Interviewer: The target is the HalOD1 output domain-containing protein from *Salinigranum halophilum*.
Target sequence: MTNPDDDPSDGQTAAETHRYDRDTAEPCSHVVVNAVADALELSPLDLEPLYHHVDPEALDALVDRSLGASVAENTLVGFDFADCRVEVSPVDVRVVTDEVVSSK
Starting binder sequence: SSSSYTVSISKELYGGIYTMRLTLDNSNGMRIYKEKTYYIPIEELSEEEIEKLIEEIEEEFEELAEELIELFEKLAN

Designer: Everything said here about structure or binding comes from computational prediction, not from measurement.

Interviewer: Trial 1 makes two mutations in the binder's third strand, G29E and M30E. What happens?

Designer: The pair is strongly disfavored by the calculation, so the parent sequence stays. In the parent, G29 makes a backbone H-bond to the target's R85, and M30 lies loosely near the target's H53, V54, G78 and F79. With both glutamates, the model no longer settles on a reliable placement. Adding two negative charges near the target's D80 and its nonpolar V54 and F79 probably hurts, though the trial can't say which mutation matters more.

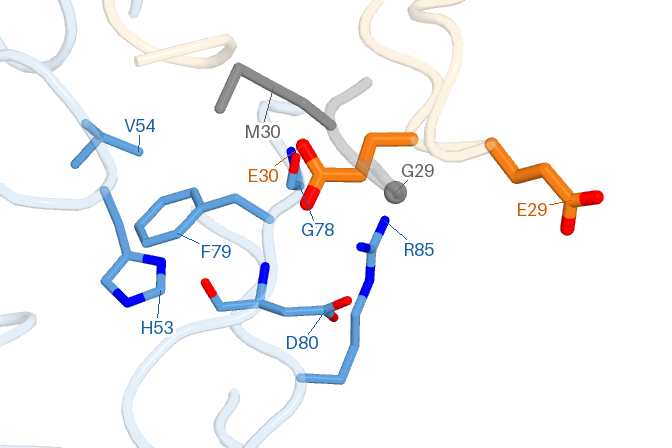
G29E and M30E laid onto the parent pose, near the target's H53, V54, G78, F79, D80 and R85; old side chains are gray, new ones orange and target residues blue. Dashes in these pictures mark polar contacts in a single prediction; the discussion ignores those that don't recur across predictions.

Interviewer: Trial 2 combines M30Y on the strand with E67P on the first helix. Is that any different?

Designer: It comes out level with the parent sequence in the prediction, and the parent is kept. Y30 now packs against the target's V54 and F79, and its side chain H-bonds to the backbone of H53. Meanwhile P67 loses the salt bridge that E67 made with the target's R65. The gain and the loss may offset each other, since proline has no charge to offer R65.

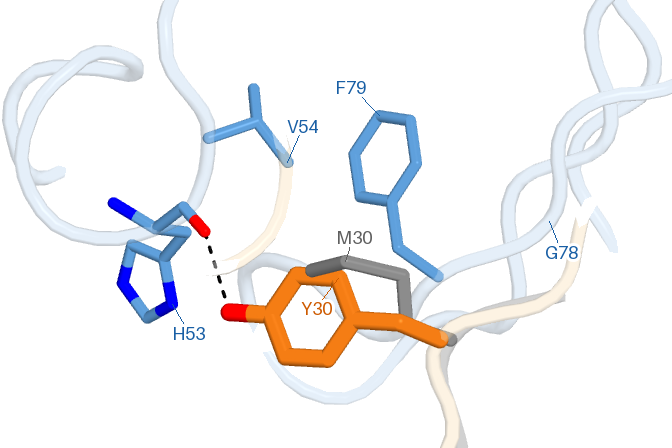
M30Y beside the target's H53, V54, G78 and F79.

Interviewer: Trial 3 brings in two large aromatics on the strand, Y33W and E35F.

Designer: This one is expected to reduce affinity, and the parent sequence remains. Both positions keep their backbone pairing, residue 33 with the target's L76 and residue 35 with its N74. W33 even adds packing on L76. Elsewhere, though, K36 loses its contact with the target's S70, and Y38 its contact with A69. The bulk may disturb neighboring contacts, but the two mutations can't be separated.

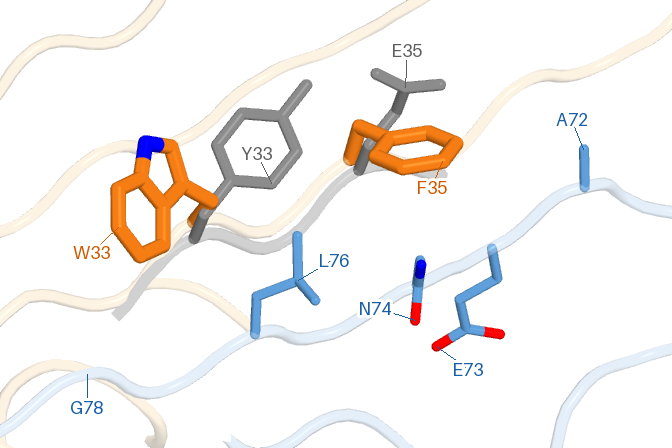
Y33W and E35F near the target's A72, E73, N74, L76 and G78.

Interviewer: Trial 4 tests G29W with Y33R, on the same strand.

Designer: It is a poorer predicted binder, so nothing carries forward. W29 loses the backbone H-bond to the target's R85 and only grazes H53, V54, G78, F79 and D80. R33 still pairs through its backbone with L76. The missing H-bond is a plausible cause, but R33 could contribute too.

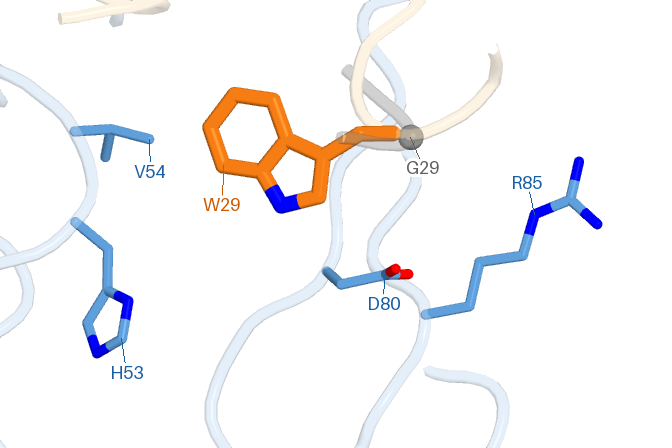
G29W near the target's H53, V54, D80 and R85.

Interviewer: Trial 5 changes three strand positions at once: G29H, E35T and T37Q.

Designer: The prediction sees essentially no change, and the parent sequence stands. H29 keeps the backbone H-bond to the target's R85 and adds an H-bond to D80. T35 and Q37 keep their backbone pairing with the target strand, although Q37 gives up T37's packing on A72. Polar side chains seem tolerable here as long as that pairing survives.

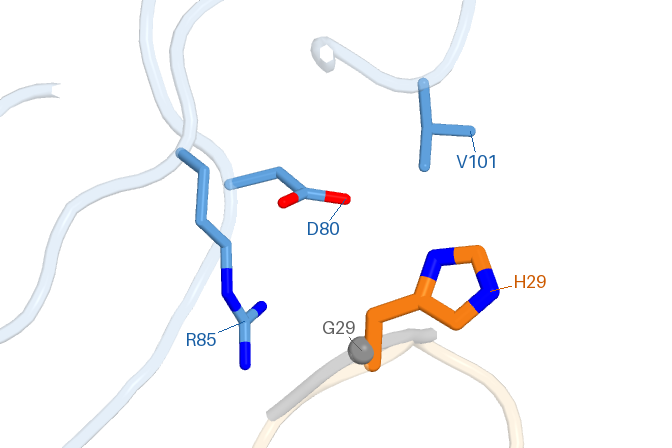
G29H near the target's D80, R85 and V101.

Interviewer: In trial 6, the strand takes M30N and K34R.

Designer: Predicted affinity is about the same, so the parent is unchanged. N30 touches the target as loosely as M30 did. K34 H-bonds to the target's T75 and to the backbone of R65; R34 keeps the T75 bond, swaps the other for the backbone of L62, and packs on S66. One positive side chain appears to stand in for another.

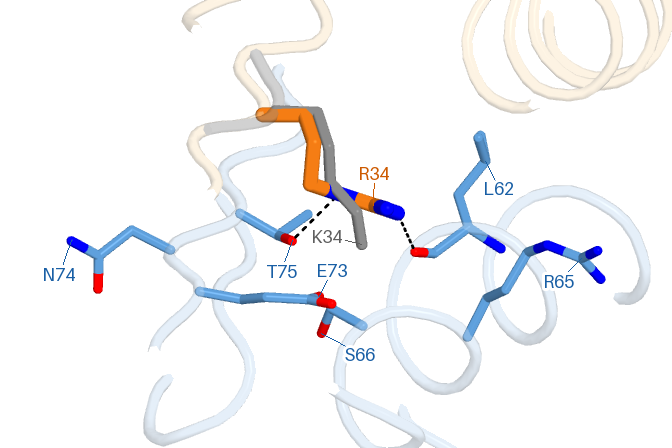
K34R among the target's L62, R65, S66, E73, N74 and T75.

Interviewer: Trial 7 pairs S4T, in a loop, with R31F on the strand.

Designer: It neither gains nor loses in the calculation, and the parent sequence stays. Residue 4 has no steady contact with the target before or after. R31 offers only its backbone pairing with the target's G78, whereas F31 keeps that and packs on L76, V77, G78 and E87. The contacts don't explain why this extra packing earns nothing.

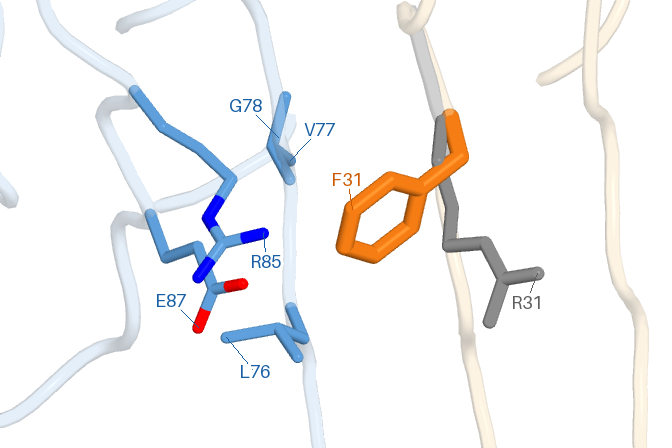
R31F against the target's L76, V77, G78, R85 and E87.

Interviewer: Trial 8 shuffles charges: G29R and K34E on the strand, L68K on the helix.

Designer: Again the design ranks level with the parent sequence, which is retained. R29 rests lightly near the target's D80 and R85, E34 still H-bonds to T75 but sits close to the like-charged E73, and K68 keeps L68's packing on L62 while H-bonding to that residue's backbone. The new H-bond may compensate for the unfavorable charge at 34, but three mutations blur the picture.

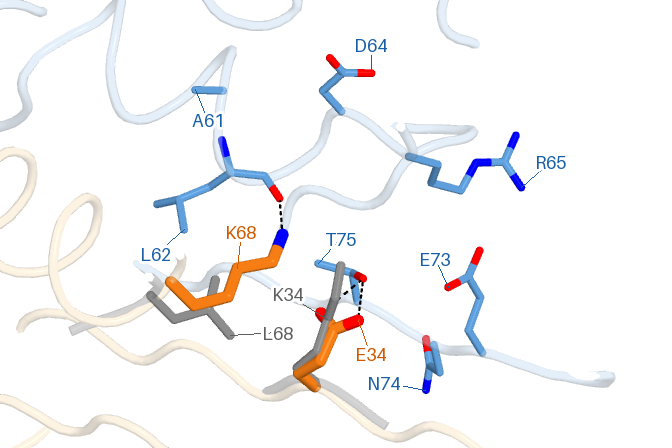
K34E and L68K near the target's A61, L62, D64, R65, E73, N74 and T75.

Interviewer: Trial 9 has N28K in the loop before the strand, R31N on the strand and L75F near the helix's end.

Designer: This combination comes out ahead in the prediction and becomes the parent sequence. K28 touches the target's D80 as lightly as N28 did. N31 keeps the backbone pairing with G78 and adds a side-chain H-bond to that residue's backbone. F75 retains L75's contacts with V54, L59 and L62 and reaches V77 and F79 as well. A larger aromatic plausibly fills this nonpolar pocket better, though the credit can't be assigned to it alone.

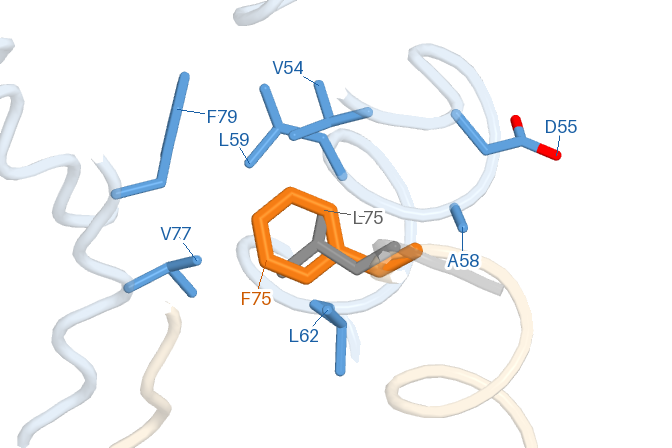
L75F in the pocket of the target's V54, D55, A58, L59, L62, V77 and F79.

Interviewer: Trial 10 starts from there with K36R on the strand, and K74R and F75M on the helix.

Designer: It is disfavored by the calculation, and the parent sequence holds. R36 keeps the salt bridge with the target's E73 but loses the H-bond to L67's backbone and the packing on S70. R74 gains packing on A58. M75 touches the same residues as F75, so any penalty there might come from losing the aromatic ring, but the contacts can't confirm it.

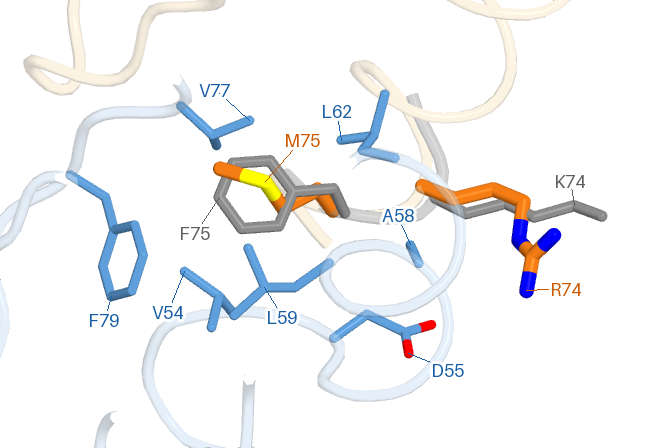
K74R and F75M near the target's V54, D55, A58, L59, L62, V77 and F79.

Interviewer: Trial 11 alters three strand residues: N31R, K34Q and Y39K.

Designer: There is no real difference in the prediction, so the parent stays. R31 loses N31's side-chain H-bond but keeps the backbone pairing with the target's G78. Q34 holds on to T75 and drops R65. Y39 only skims V71, and K39 makes no steady contact. Losing these polar contacts seems to cost little overall.

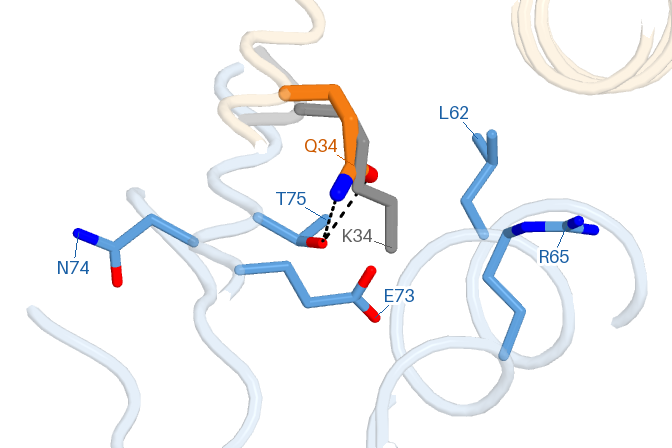
K34Q near the target's L62, R65, E73, N74 and T75.

Interviewer: Trial 12 returns to F75M, now with K28Y.

Designer: The result is a poorer predicted binder, and the parent sequence is kept. Y28 still barely meets the target's D80. M75 keeps V54, L62 and V77 but loses L59, F79 and the backbone H-bond to D55. Methionine, lacking an aromatic ring, may fill the pocket less well, though K28Y was also present.

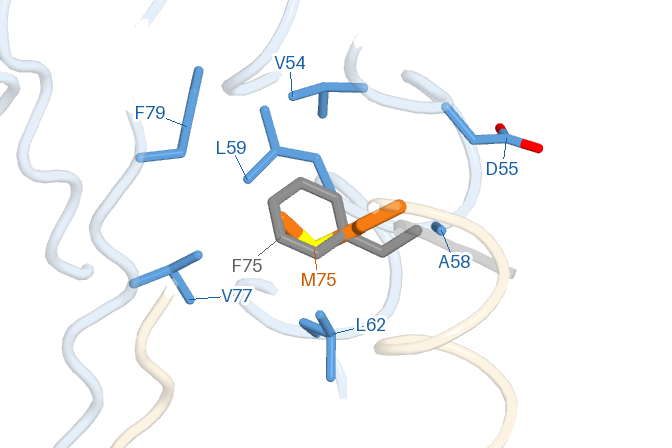
F75M near the target's V54, D55, A58, L59, L62, V77 and F79.

Interviewer: Trial 13 makes two subtle helix mutations, E60N and E67D.

Designer: Together they are expected to reduce affinity, so neither is adopted. N60 gives up E60's packing on the target's G68 and merely brushes L67. D67 preserves the salt bridge with R65 and packs on it too. The shorter, uncharged N60 may be the weaker partner, but that isn't isolated.

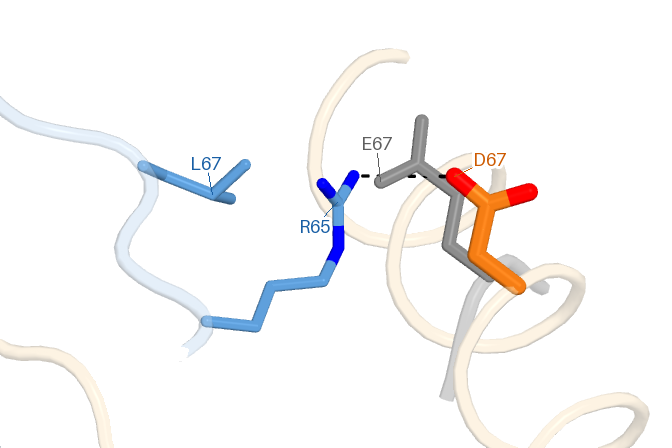
E67D beside the target's R65 and L67.

Interviewer: Trial 14 offers N31V on the strand and L71Y on the helix.

Designer: The pair comes out behind in the prediction, leaving the parent sequence in place. V31 can't replace N31's side-chain H-bond to the backbone of the target's G78. Y71 actually gains contacts, packing on A58 as well as A61 and L62 and H-bonding to R65. The lost polar contact at 31 may matter, yet the contact list alone doesn't settle it.

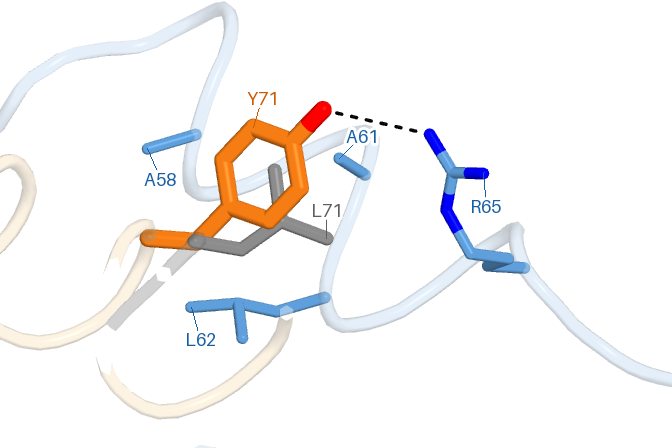
L71Y near the target's A58, A61, L62 and R65.

Interviewer: Trial 15 goes back to the strand with Y33F and K34D.

Designer: It ranks about even with the parent sequence, which remains. F33 keeps the backbone pairing with the target's L76 and packs on it. D34 forms a salt bridge with R65 and keeps an H-bond to T75, but lies near the like-charged E73. Attraction to one neighbor and repulsion from the other may roughly cancel.

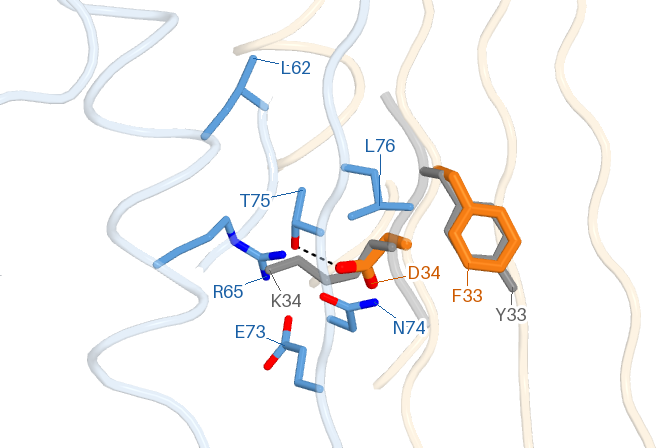
Y33F and K34D near the target's L62, R65, E73, N74, T75 and L76.

Interviewer: Trial 16 trims one side chain and enlarges another: I32V on the strand, L64F on the helix.

Designer: This is a better predicted binder and the new parent sequence. V32 keeps I32's packing on the target's L62 and V77. F64 extends L64's contact with L67 to R65 and S66. The larger aromatic surface may help, but the two mutations were only tried together.

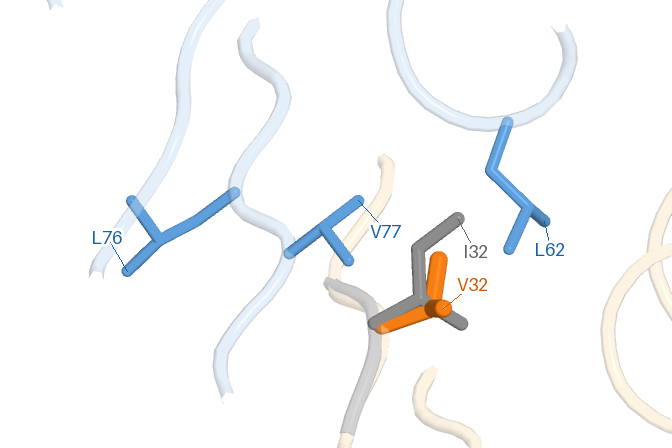
I32V near the target's L62, L76 and V77.

Interviewer: Trial 17 puts positive charge at two strand positions, V32K and T37R.

Designer: The calculation disfavors it by a wide margin, and the parent sequence stays. V32 packs on the target's L62 and V77, while T37 pairs through its backbone with V71 and A72. With K32 and R37, no dependable placement emerges. Putting a charge against nonpolar L62 and V77 is a likely problem, though R37 may share the blame.

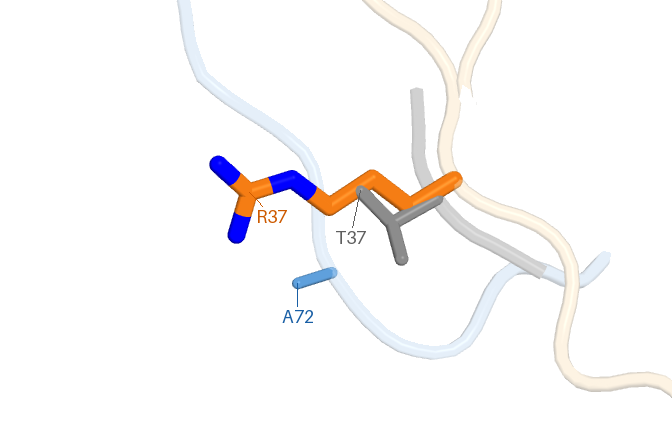
T37R laid onto the parent pose, near the target's A72.

Interviewer: Trial 18 tries N31Y and K36V, both on the strand.

Designer: The pair is expected to enhance affinity and is carried forward as the parent sequence. Y31 trades N31's side-chain H-bond for packing on the target's L76, V77, G78 and R85, keeping the backbone pairing with G78. V36 loses K36's salt bridge with E73 but still packs on E73 and L67. The broad aromatic contact at 31 may outweigh the lost polar ones.

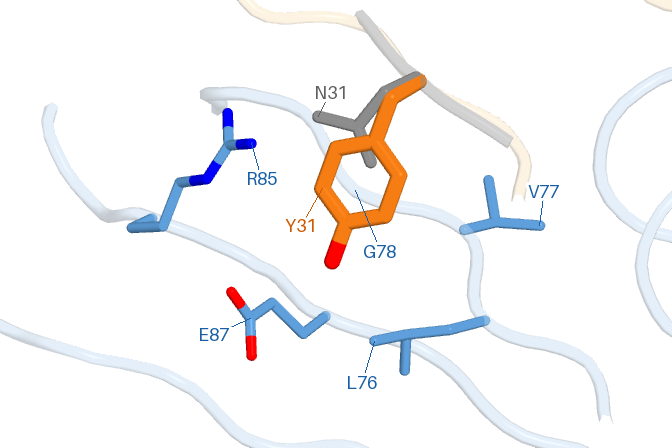
N31Y against the target's L76, V77, G78, R85 and E87.

Interviewer: Trial 19 combines K34H and E35N on the strand with F75L on the helix.

Designer: Predicted affinity barely moves, so the parent sequence is retained. H34 H-bonds to the target's E73 and T75 but loses the backbones of L62 and R65. N35 keeps only the backbone pairing with N74, without E35's side-chain H-bond. L75 loses V77 and F79 and gains A58. Leucine is still nonpolar, which may be why the pocket accepts it.

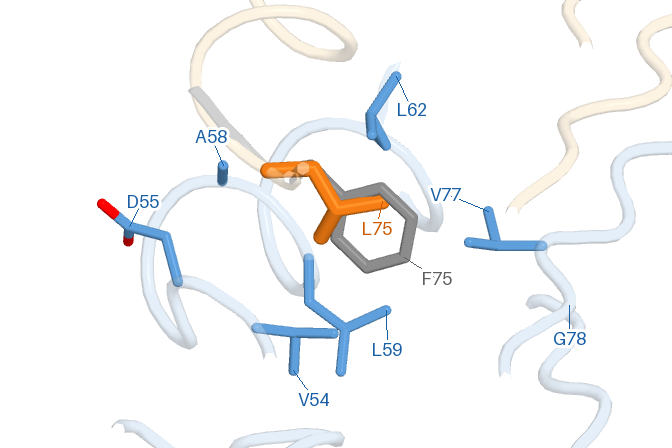
F75L near the target's V54, D55, A58, L59, L62, V77 and G78.

Interviewer: Which sequence is the overall best?

Designer: The one from trial 18, which is predicted to be a far better binder than the start. It carries N28K, N31Y (R31 originally), I32V, K36V, L64F and L75F.
Best sequence: SSSSYTVSISKELYGGIYTMRLTLDNSKGMYVYKEVTYYIPIEELSEEEIEKLIEEIEEEFEEFAEELIELFEKFAN

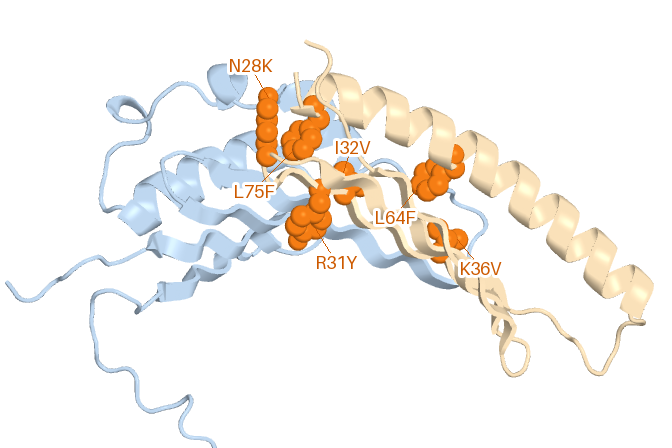
The whole final complex, with the target pale blue, the binder pale orange and the side chains that differ from the start as orange spheres.

Interviewer: So what does this target want from a binder?

Designer: The predictions favor a strand, residues 29 to 38, that pairs with the target's own strand from V71 to G78, backed by a helix that covers its nonpolar surface. At 32, they favor a small nonpolar side chain, isoleucine or valine, against L62 and V77; lysine there came with a collapse, albeit alongside T37R. At 75, a nonpolar side chain suits the pocket around V54, L59 and L62. Phenylalanine is in the best design, leucine is tolerated, and methionine fell behind twice, each time in company.

At 31, tyrosine packs broadly and belongs to the best design, but phenylalanine brought no gain in an earlier background, so aromaticity alone is no guarantee. Phenylalanine at 64 and valine at 36 also appear in winning pairs, without separate proof. Position 34 is forgiving: every replacement tried, whether positive, negative or neutral, ranked about level. E67 offers R65 a salt bridge, yet losing it alongside M30Y made no clear difference.

What to avoid is less certain, because the mutations came in groups. The predictions advise against glutamates at 29 and 30 together, charge at 32, and tryptophan at 29 or 33. And more contacts don't always mean a better prediction: L71Y gained several in a pair that still fell behind.